Researcher: What is the target?

Modeller: It is a putative Se/S carrier protein-like domain-containing protein from Eubacteriales, possibly just one domain of it. The binder is a nanobody.

Researcher: Here is the target sequence: MPEYVVLFYTHSGAIKFDRKAKKKGCRAELMPVPRKLSSNCGVSAKIQLDGSIHELIDDEIEKIYLICEKEYQLTYSHE
And the starting nanobody: DVQLQASGGGSVQAGGSLRLSCVASQNFLPSYIMGWYRQVPGSQRERVALIISGYTLYAGSVEGRFTISRDNAKNSIYLQMNNLKPEDSAVYYCRAFDDGDYWGQGTQVTVSS

Predicted complex (target, then binder):
């Protein structure tokens, strides 16, 4: 089952994502942004789902990385 | 390093109340995400409540019964637990994170029927 790390522009974006994931039957884990992905402080969400992560994308999401064998692969960037 | 000290656990009968406190050894920035997690033996820690920038999030099993609050002047968060049930029995941990990720040592809550 694919696992992703989602980065947000704001804390409110992370809260919105957590609530949206819960409504879709998914569980998001809110955590610090991994240092490999950003030197900035912030909150990220880790999520596993068997469907398309794109159904959860909104304009509060900055980036999404796929976790594959200890590495992060950028799969979405807002710009 | 930031150290978190949780307290206020204990034994109560079902329907009772407890208030947990968690104090930090240093001032936290207002931007820190703080919250409470709980763990029963043999299970993963589960999220109970979070405060993020003044917003609150609760697990469905505790919504309406538990209230998280934050006092930045005292570097503390609290968990008011009302109408406690035996399934609320667990070790409760406070957590603070932003650029770091800090956990308290936990406080035992035991609810008997």
């Amino acid at each position: 089952m694919p696992e992703y790390v989602v980065l947000f522009y704001t804390h409110s974006g992370a809260i919105k994502f957590d609530r949206k994931a819960k409504k879709k039957g998914c569980r998001a884990e809110l955590m610090p942004v991994p240092r490999k992905l950003s030197s900035n402080c912030g909150v990220s969400a880790k999520i596993q789902l068997d469907g398309s992560i794109h159904e959860l994308i909104d304009d509060e999401i900055e980036k999404i990385y796929l976790i594959c064998e200890k590495e992060y692969q950028l799969t979405y960037s807002h710009e | 390093d930031v150290q978190l000290q949780a307290s206020g656990g204990g034994s109560v009968q079902a329907g009772g109340s407890l208030r947990l406190s968690c104090v930090a050894s240093q001032n936290f920035l207002p931007s820190y995400i703080m919250g409470w997690y709980r763990q029963v033996p043999g299970s993963q820690r589960e999220r109970v409540a979070l405060i993020i920038s003044g917003y609150t999030l609760y697990a469905g099993s505790v919504e309406g019964r538990f209230t998280i609050s934050r006092d930045n002047a005292k570097n503390s968060i609290y968990l008011q637990m009302n109408n406690l049930k035996p399934e609320d029995s667990a070790v409760y941990y406070c957590r603070a994170f932003d650029d770091g990720d800090y956990w308290g040592q936990g406080t035992q809550v035991t609810v008997s029927s």
Where does it sit?

Modeller: Against a helical stretch of the target carrying H11, I15, D18 and R19, and strand residues L30, M31, P32 and V43. Numbering is sequential along each chain, not an antibody scheme. All structures and binding effects here are computed, not measured.

Researcher: What does F97W do to predicted affinity?

Modeller: It leaves it about the same. Binder F97, in CDR3, lies against target L30, M31 and P32, a nonpolar patch suited to an aromatic ring. Tryptophan is also aromatic, but the mutant's placement is uncertain, so its contacts are unknown. The starting design stays.

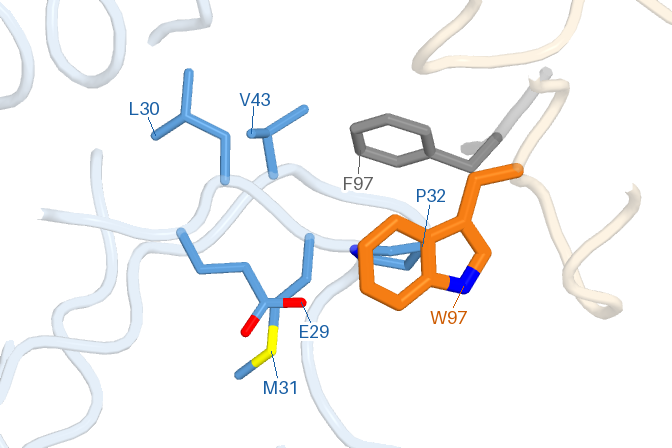
F97W near target L30, M31, P32 and V43, with the old side chain gray, the new one orange and target residues blue. Dashes in these pictures mark polar contacts in a single prediction; the discussion ignores those that don't recur across predictions.

Researcher: Describe the change in predicted affinity from I33V+F97K.

Modeller: It falls, and no reliable pose emerges. Binder I33, in CDR1, touches target V43. Valine shortens that side chain, while lysine brings a charge to the nonpolar patch. Either could be responsible.

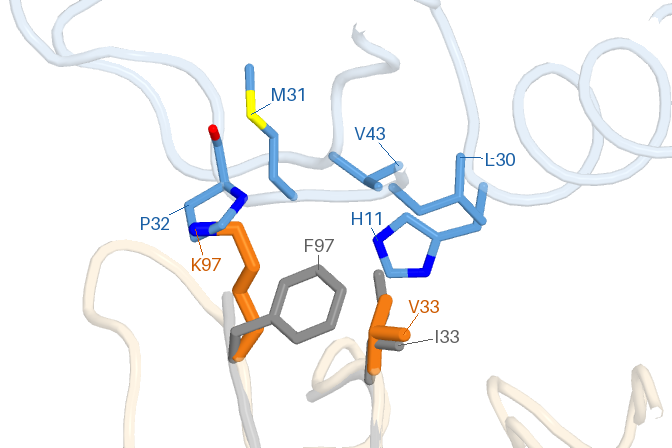
I33V+F97K laid onto the earlier pose, with target H11, L30, M31, P32 and V43.

Researcher: Is Y55K predicted to bind more strongly than the best design so far?

Modeller: Yes, more strongly. In CDR2, lysine rests against target I15 as tyrosine did, plausibly through its hydrocarbon stem. Binder I33 gains contact with target H11, while binder L57 leaves target I15. No new salt bridge appears, so a small resettling may explain the gain. Y55K is carried forward.

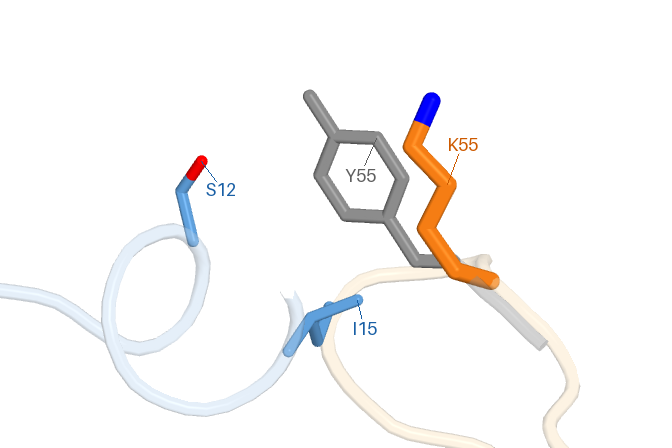
Y55K beside target S12 and I15.

Researcher: Is modelled binding worse or better with P30S+F97Q?

Modeller: Far worse, with no dependable pose. Binder P30 has no steady target contact, though proline may stiffen CDR1. Glutamine replaces the ring at 97 with a polar amide, probably a poor match for target L30, M31 and P32. The two effects cannot be separated.

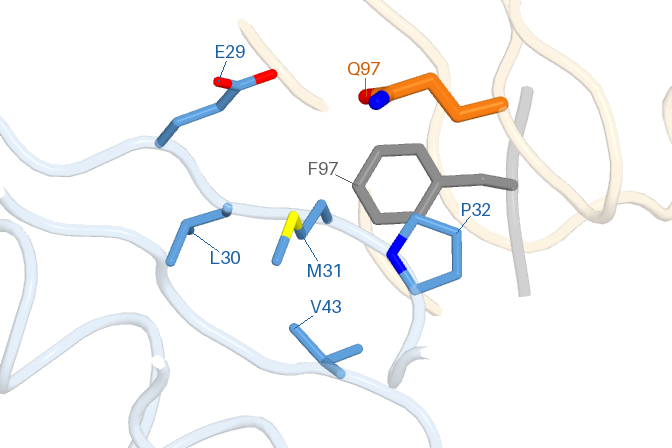
F97Q with target E29, L30, M31, P32 and V43.

Researcher: Would S31L+F97Y be expected to lose its grip?

Modeller: Yes, its grip would loosen greatly, and its position is unresolved. Binder S31, in CDR1, only grazes target H11, and leucine adds bulk there. Tyrosine keeps the ring at 97 but adds a hydroxyl that would need a partner if buried. Either might disturb the fit.

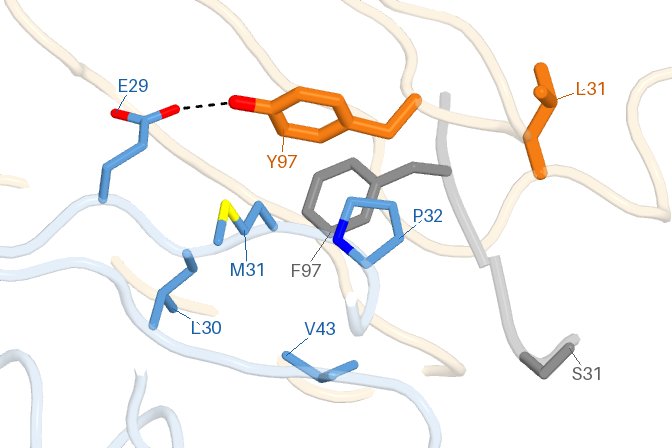
S31L+F97Y with target E29, L30, M31, P32 and V43.

Researcher: How would predicted binding shift with I33L+D99F?

Modeller: It would likely weaken sharply. Binder I33 touches target H11 and V43, and binder D99, in CDR3, touches target C41. Leucine moves a branch point and phenylalanine replaces a small acid with a large ring. Without a trustworthy pose, the cause stays open.

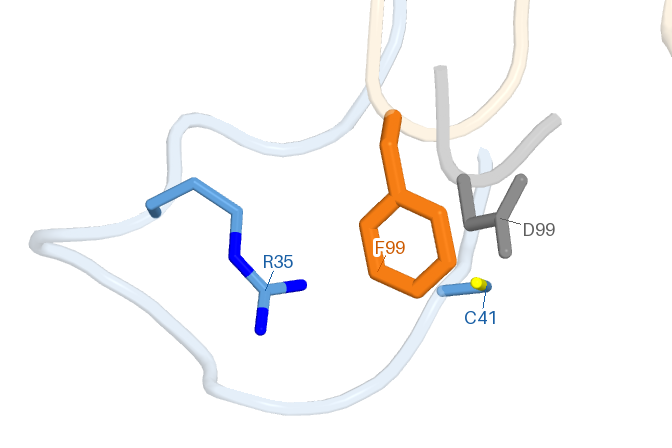
D99F beside target R35 and C41.

Researcher: What does I33F+D99N do to predicted affinity?

Modeller: It raises it. Binder F33 keeps target H11 and V43 and also reaches I15 and L30, bridging helix and strands. Binder N99 gives up target C41 and merely brushes P32 and G42.

Elsewhere, binder T56 gains a backbone hydrogen bond to target R19, binder D98 hydrogen-bonds to target H11, and binder F97 reaches target V43. Binder L50 loses target L30, and binder S53 loses its hydrogen bond to target H11. The ring filling nonpolar space is a plausible explanation, but neither mutation appears alone. Both are carried forward.

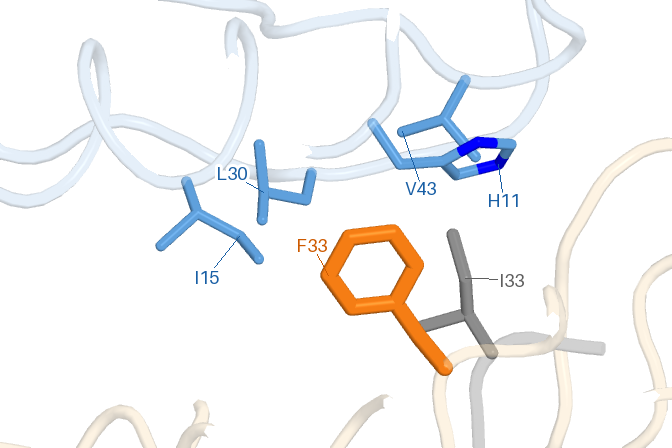
I33F among target H11, I15, L30 and V43.

Researcher: How does predicted affinity change with S53Y?

Modeller: It falls steeply, and the binder has no reliable placement. Binder S53, in CDR2, now lacks a steady contact but remains near the target helix. Tyrosine may be too large to fit there in this arrangement.

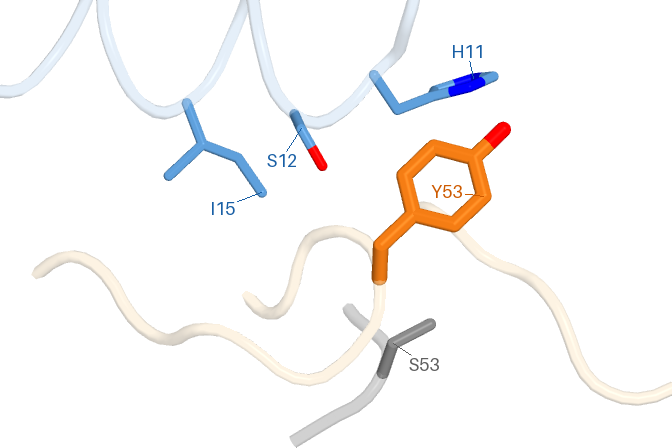
S53Y laid onto the earlier pose, with target H11, S12 and I15.

Researcher: Is P30S+S53Y a stronger binder in the predictions?

Modeller: No, much weaker, again without a settled pose. Neither original residue holds the target steadily. S53Y alone already causes a large drop, so this says little about P30S except that it offers no rescue.

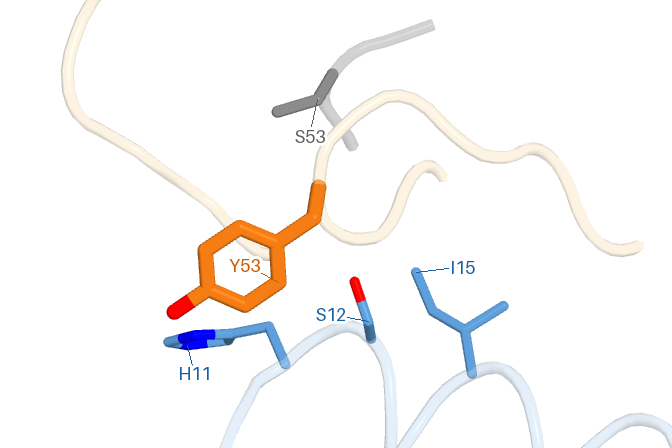
S53Y laid onto the earlier pose, beside target H11, S12 and I15.

Researcher: Is computed binding worse or better with K55N?

Modeller: Far worse. Binder K55 leans on target I15, whereas asparagine is shorter, uncharged and offers less nonpolar surface. The mutant cannot be placed with confidence, however, so there are no new contacts to show whether that matters.

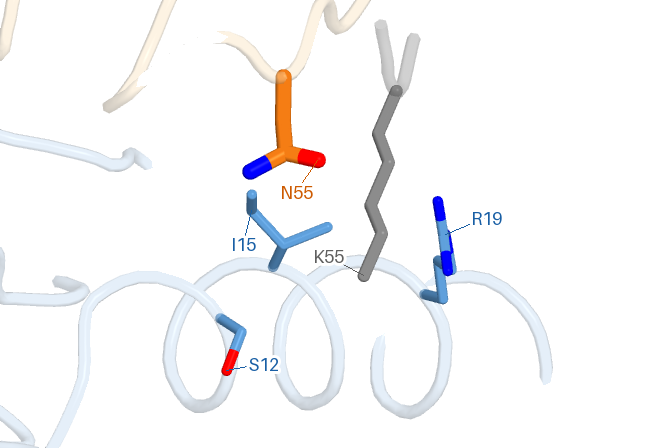
K55N with target S12, I15 and R19.

Researcher: Would L57K+Y58D be predicted to lose grip?

Modeller: Yes, it would loosen. In CDR2, binder L57 lies against target D18 and R19, and the backbone of binder Y58 hydrogen-bonds to target K22. Lysine touches target I15 instead, and aspartate makes no steady contact. Binder I52 and K55 also lose target I15, and binder F33 loses target L30. The new charges form no salt bridges with the target, and the pair seems to unsettle the surrounding packing.

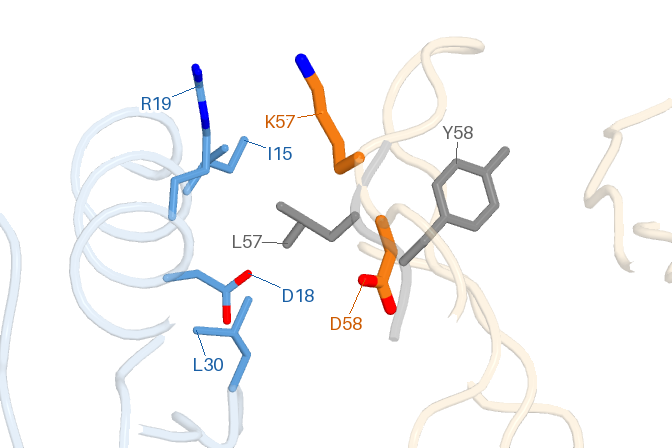
L57K+Y58D with target I15, D18, R19 and L30.

Researcher: How would modelled binding shift with Y32A?

Modeller: It would likely weaken a great deal, leaving the pose uncertain. Binder Y32 has no steady target contact, so contacts do not explain this. Its ring may support CDR1 and help position the neighbouring F33.

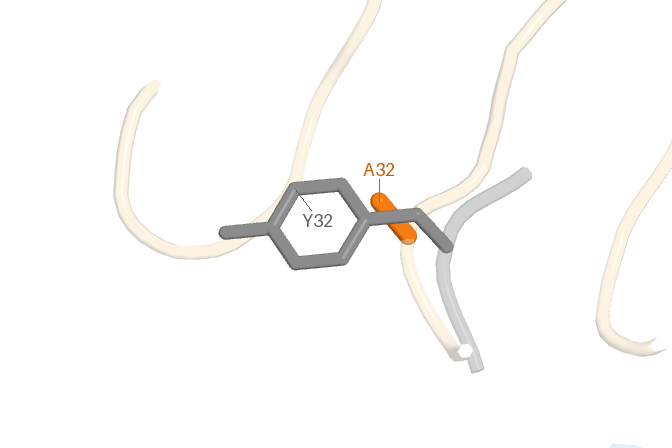
Y32A, with no target residue close enough to be drawn.

Researcher: What does K55N+G100N do to predicted affinity?

Modeller: It raises it. Binder N55 touches target I15 as lysine did, and N100, in CDR3, skims target P32 as glycine did. Since K55N alone fares so badly, G100N makes the difference in this background, though the contacts do not show how. Replacing glycine might restrain the loop. Evidently asparagine can suit position 55, depending on context. Both mutations join the best design so far.

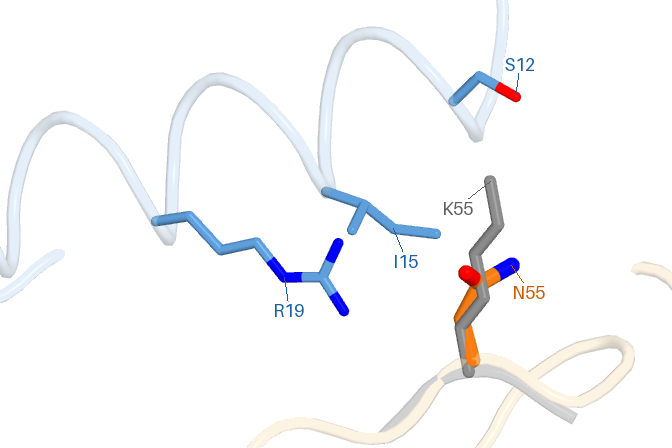
K55N near target S12, I15 and R19.

Researcher: Describe the change in predicted affinity from M34L+F97N.

Modeller: It drops heavily, with no credible pose. Binder M34, in CDR1, has no steady target contact, while binder F97 covers target L30, M31, P32 and V43. A small polar asparagine would probably cover that surface poorly, although M34L could also disturb the nanobody's own packing.

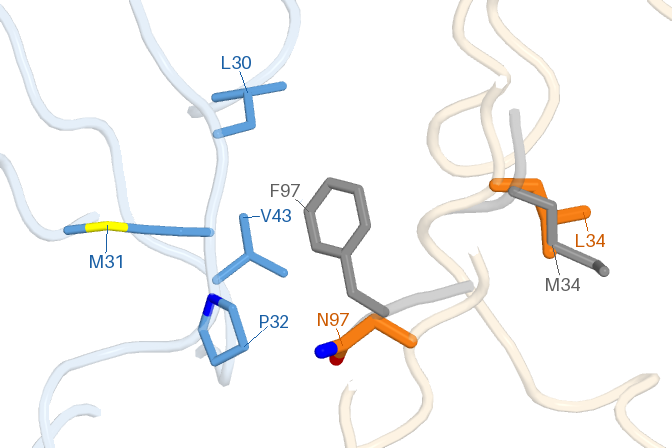
M34L+F97N laid onto the earlier pose, with target L30, M31, P32 and V43.

Researcher: On this background, is S53Y predicted to be stronger than the best design so far?

Modeller: No, far weaker. Where serine had no steady contact, tyrosine meets target H11, G42 and V43, but the binder shifts. Binder F33 trades target H11 and I15 for M31 and P32, binder S31 loses its backbone hydrogen bond to target H11, and binder Q44 gains a hydrogen bond to target R27. The tyrosine seems to find room only by displacing a better arrangement.

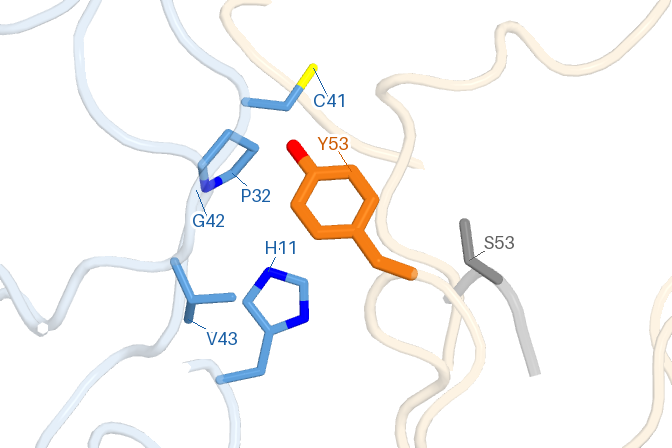
S53Y, with the old binder laid onto the new pose, near target H11, P32, C41, G42 and V43.

Researcher: Is predicted binding worse or better with N55S+T56I?

Modeller: Neither; it is about unchanged. Binder S55 still touches target I15, and binder I56 keeps the hydrogen bond to target R19. That bond uses the binder's backbone, which may explain why a different side chain is tolerated. The pair is not carried forward.

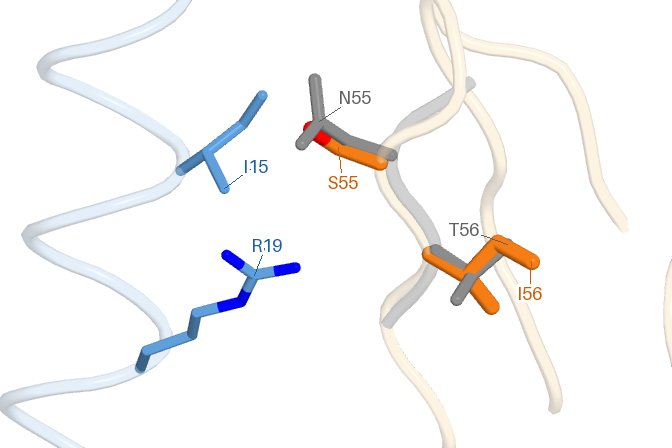
N55S+T56I beside target I15 and R19.

Researcher: Would S53Y+F97N be expected to lose its grip?

Modeller: Yes, severely, and its placement is unclear. It adds bulk at 53, where serine makes no steady contact, and removes the ring covering target L30, M31, P32 and V43. S53Y is damaging enough alone that the share due to F97N is unknown.

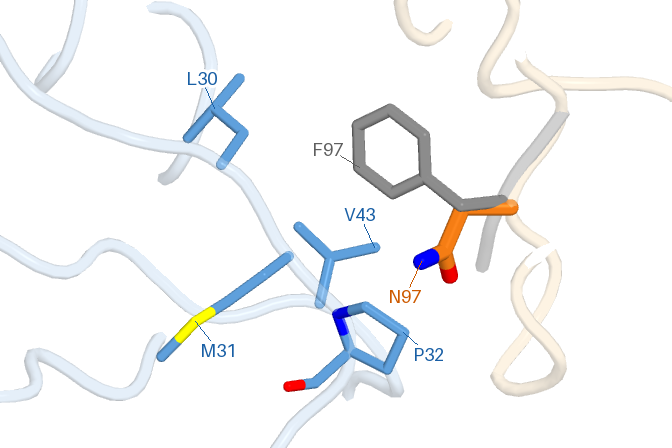
F97N laid onto the earlier pose, with target L30, M31, P32 and V43.

Researcher: Which design comes out best overall?

Modeller: The one carrying I33F+Y55N+D99N+G100N relative to the start. Its predicted binding is far better, with moderate confidence in the modelled interface.
Its sequence is: DVQLQASGGGSVQAGGSLRLSCVASQNFLPSYFMGWYRQVPGSQRERVALIISGNTLYAGSVEGRFTISRDNAKNSIYLQMNNLKPEDSAVYYCRAFDNNDYWGQGTQVTVSS

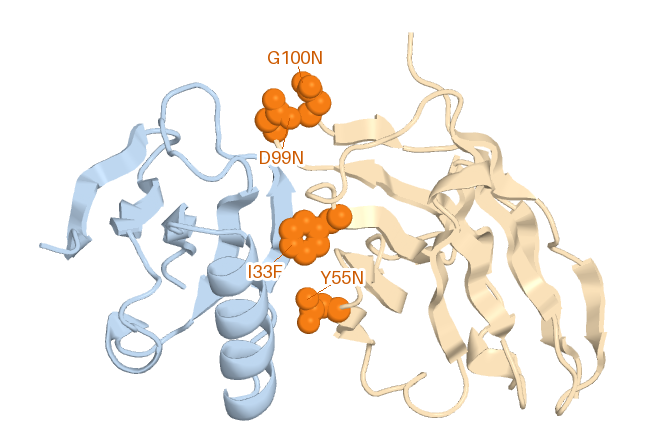
The final complex, with the target pale blue, the binder pale orange and side chains that differ from the start as orange spheres.

Researcher: What does this target want from a binder?

Modeller: The predictions favor an aromatic core. Binder F33 spans target H11, I15, L30 and V43, and binder F97 covers target L30, M31, P32 and V43. Tryptophan at 97 comes out about even, with an uncertain pose. Every more polar replacement there fares worse, though always alongside another mutation.

Along the helix, they favor nonpolar side chains at binder I52, against target H11 and I15, and at binder L57, against target D18 and R19. Position 55 can meet target I15 with several side chains, depending on context.

Polar contacts surround this core. Binder R47 and E63 form salt bridges with target D18 and K22. The backbones of binder S31, T56 and Y58 hydrogen-bond to target H11, R19 and K22, respectively. Binder D98 bonds to target H11, and binder R95 to the backbone of target L30.

The predictions also favor the asparagines at binder 99 and 100, in the combinations seen here. They argue against tyrosine at 53, the charged pair L57K+Y58D, and trimming binder Y32 to alanine, even though it makes no steady contact with the target.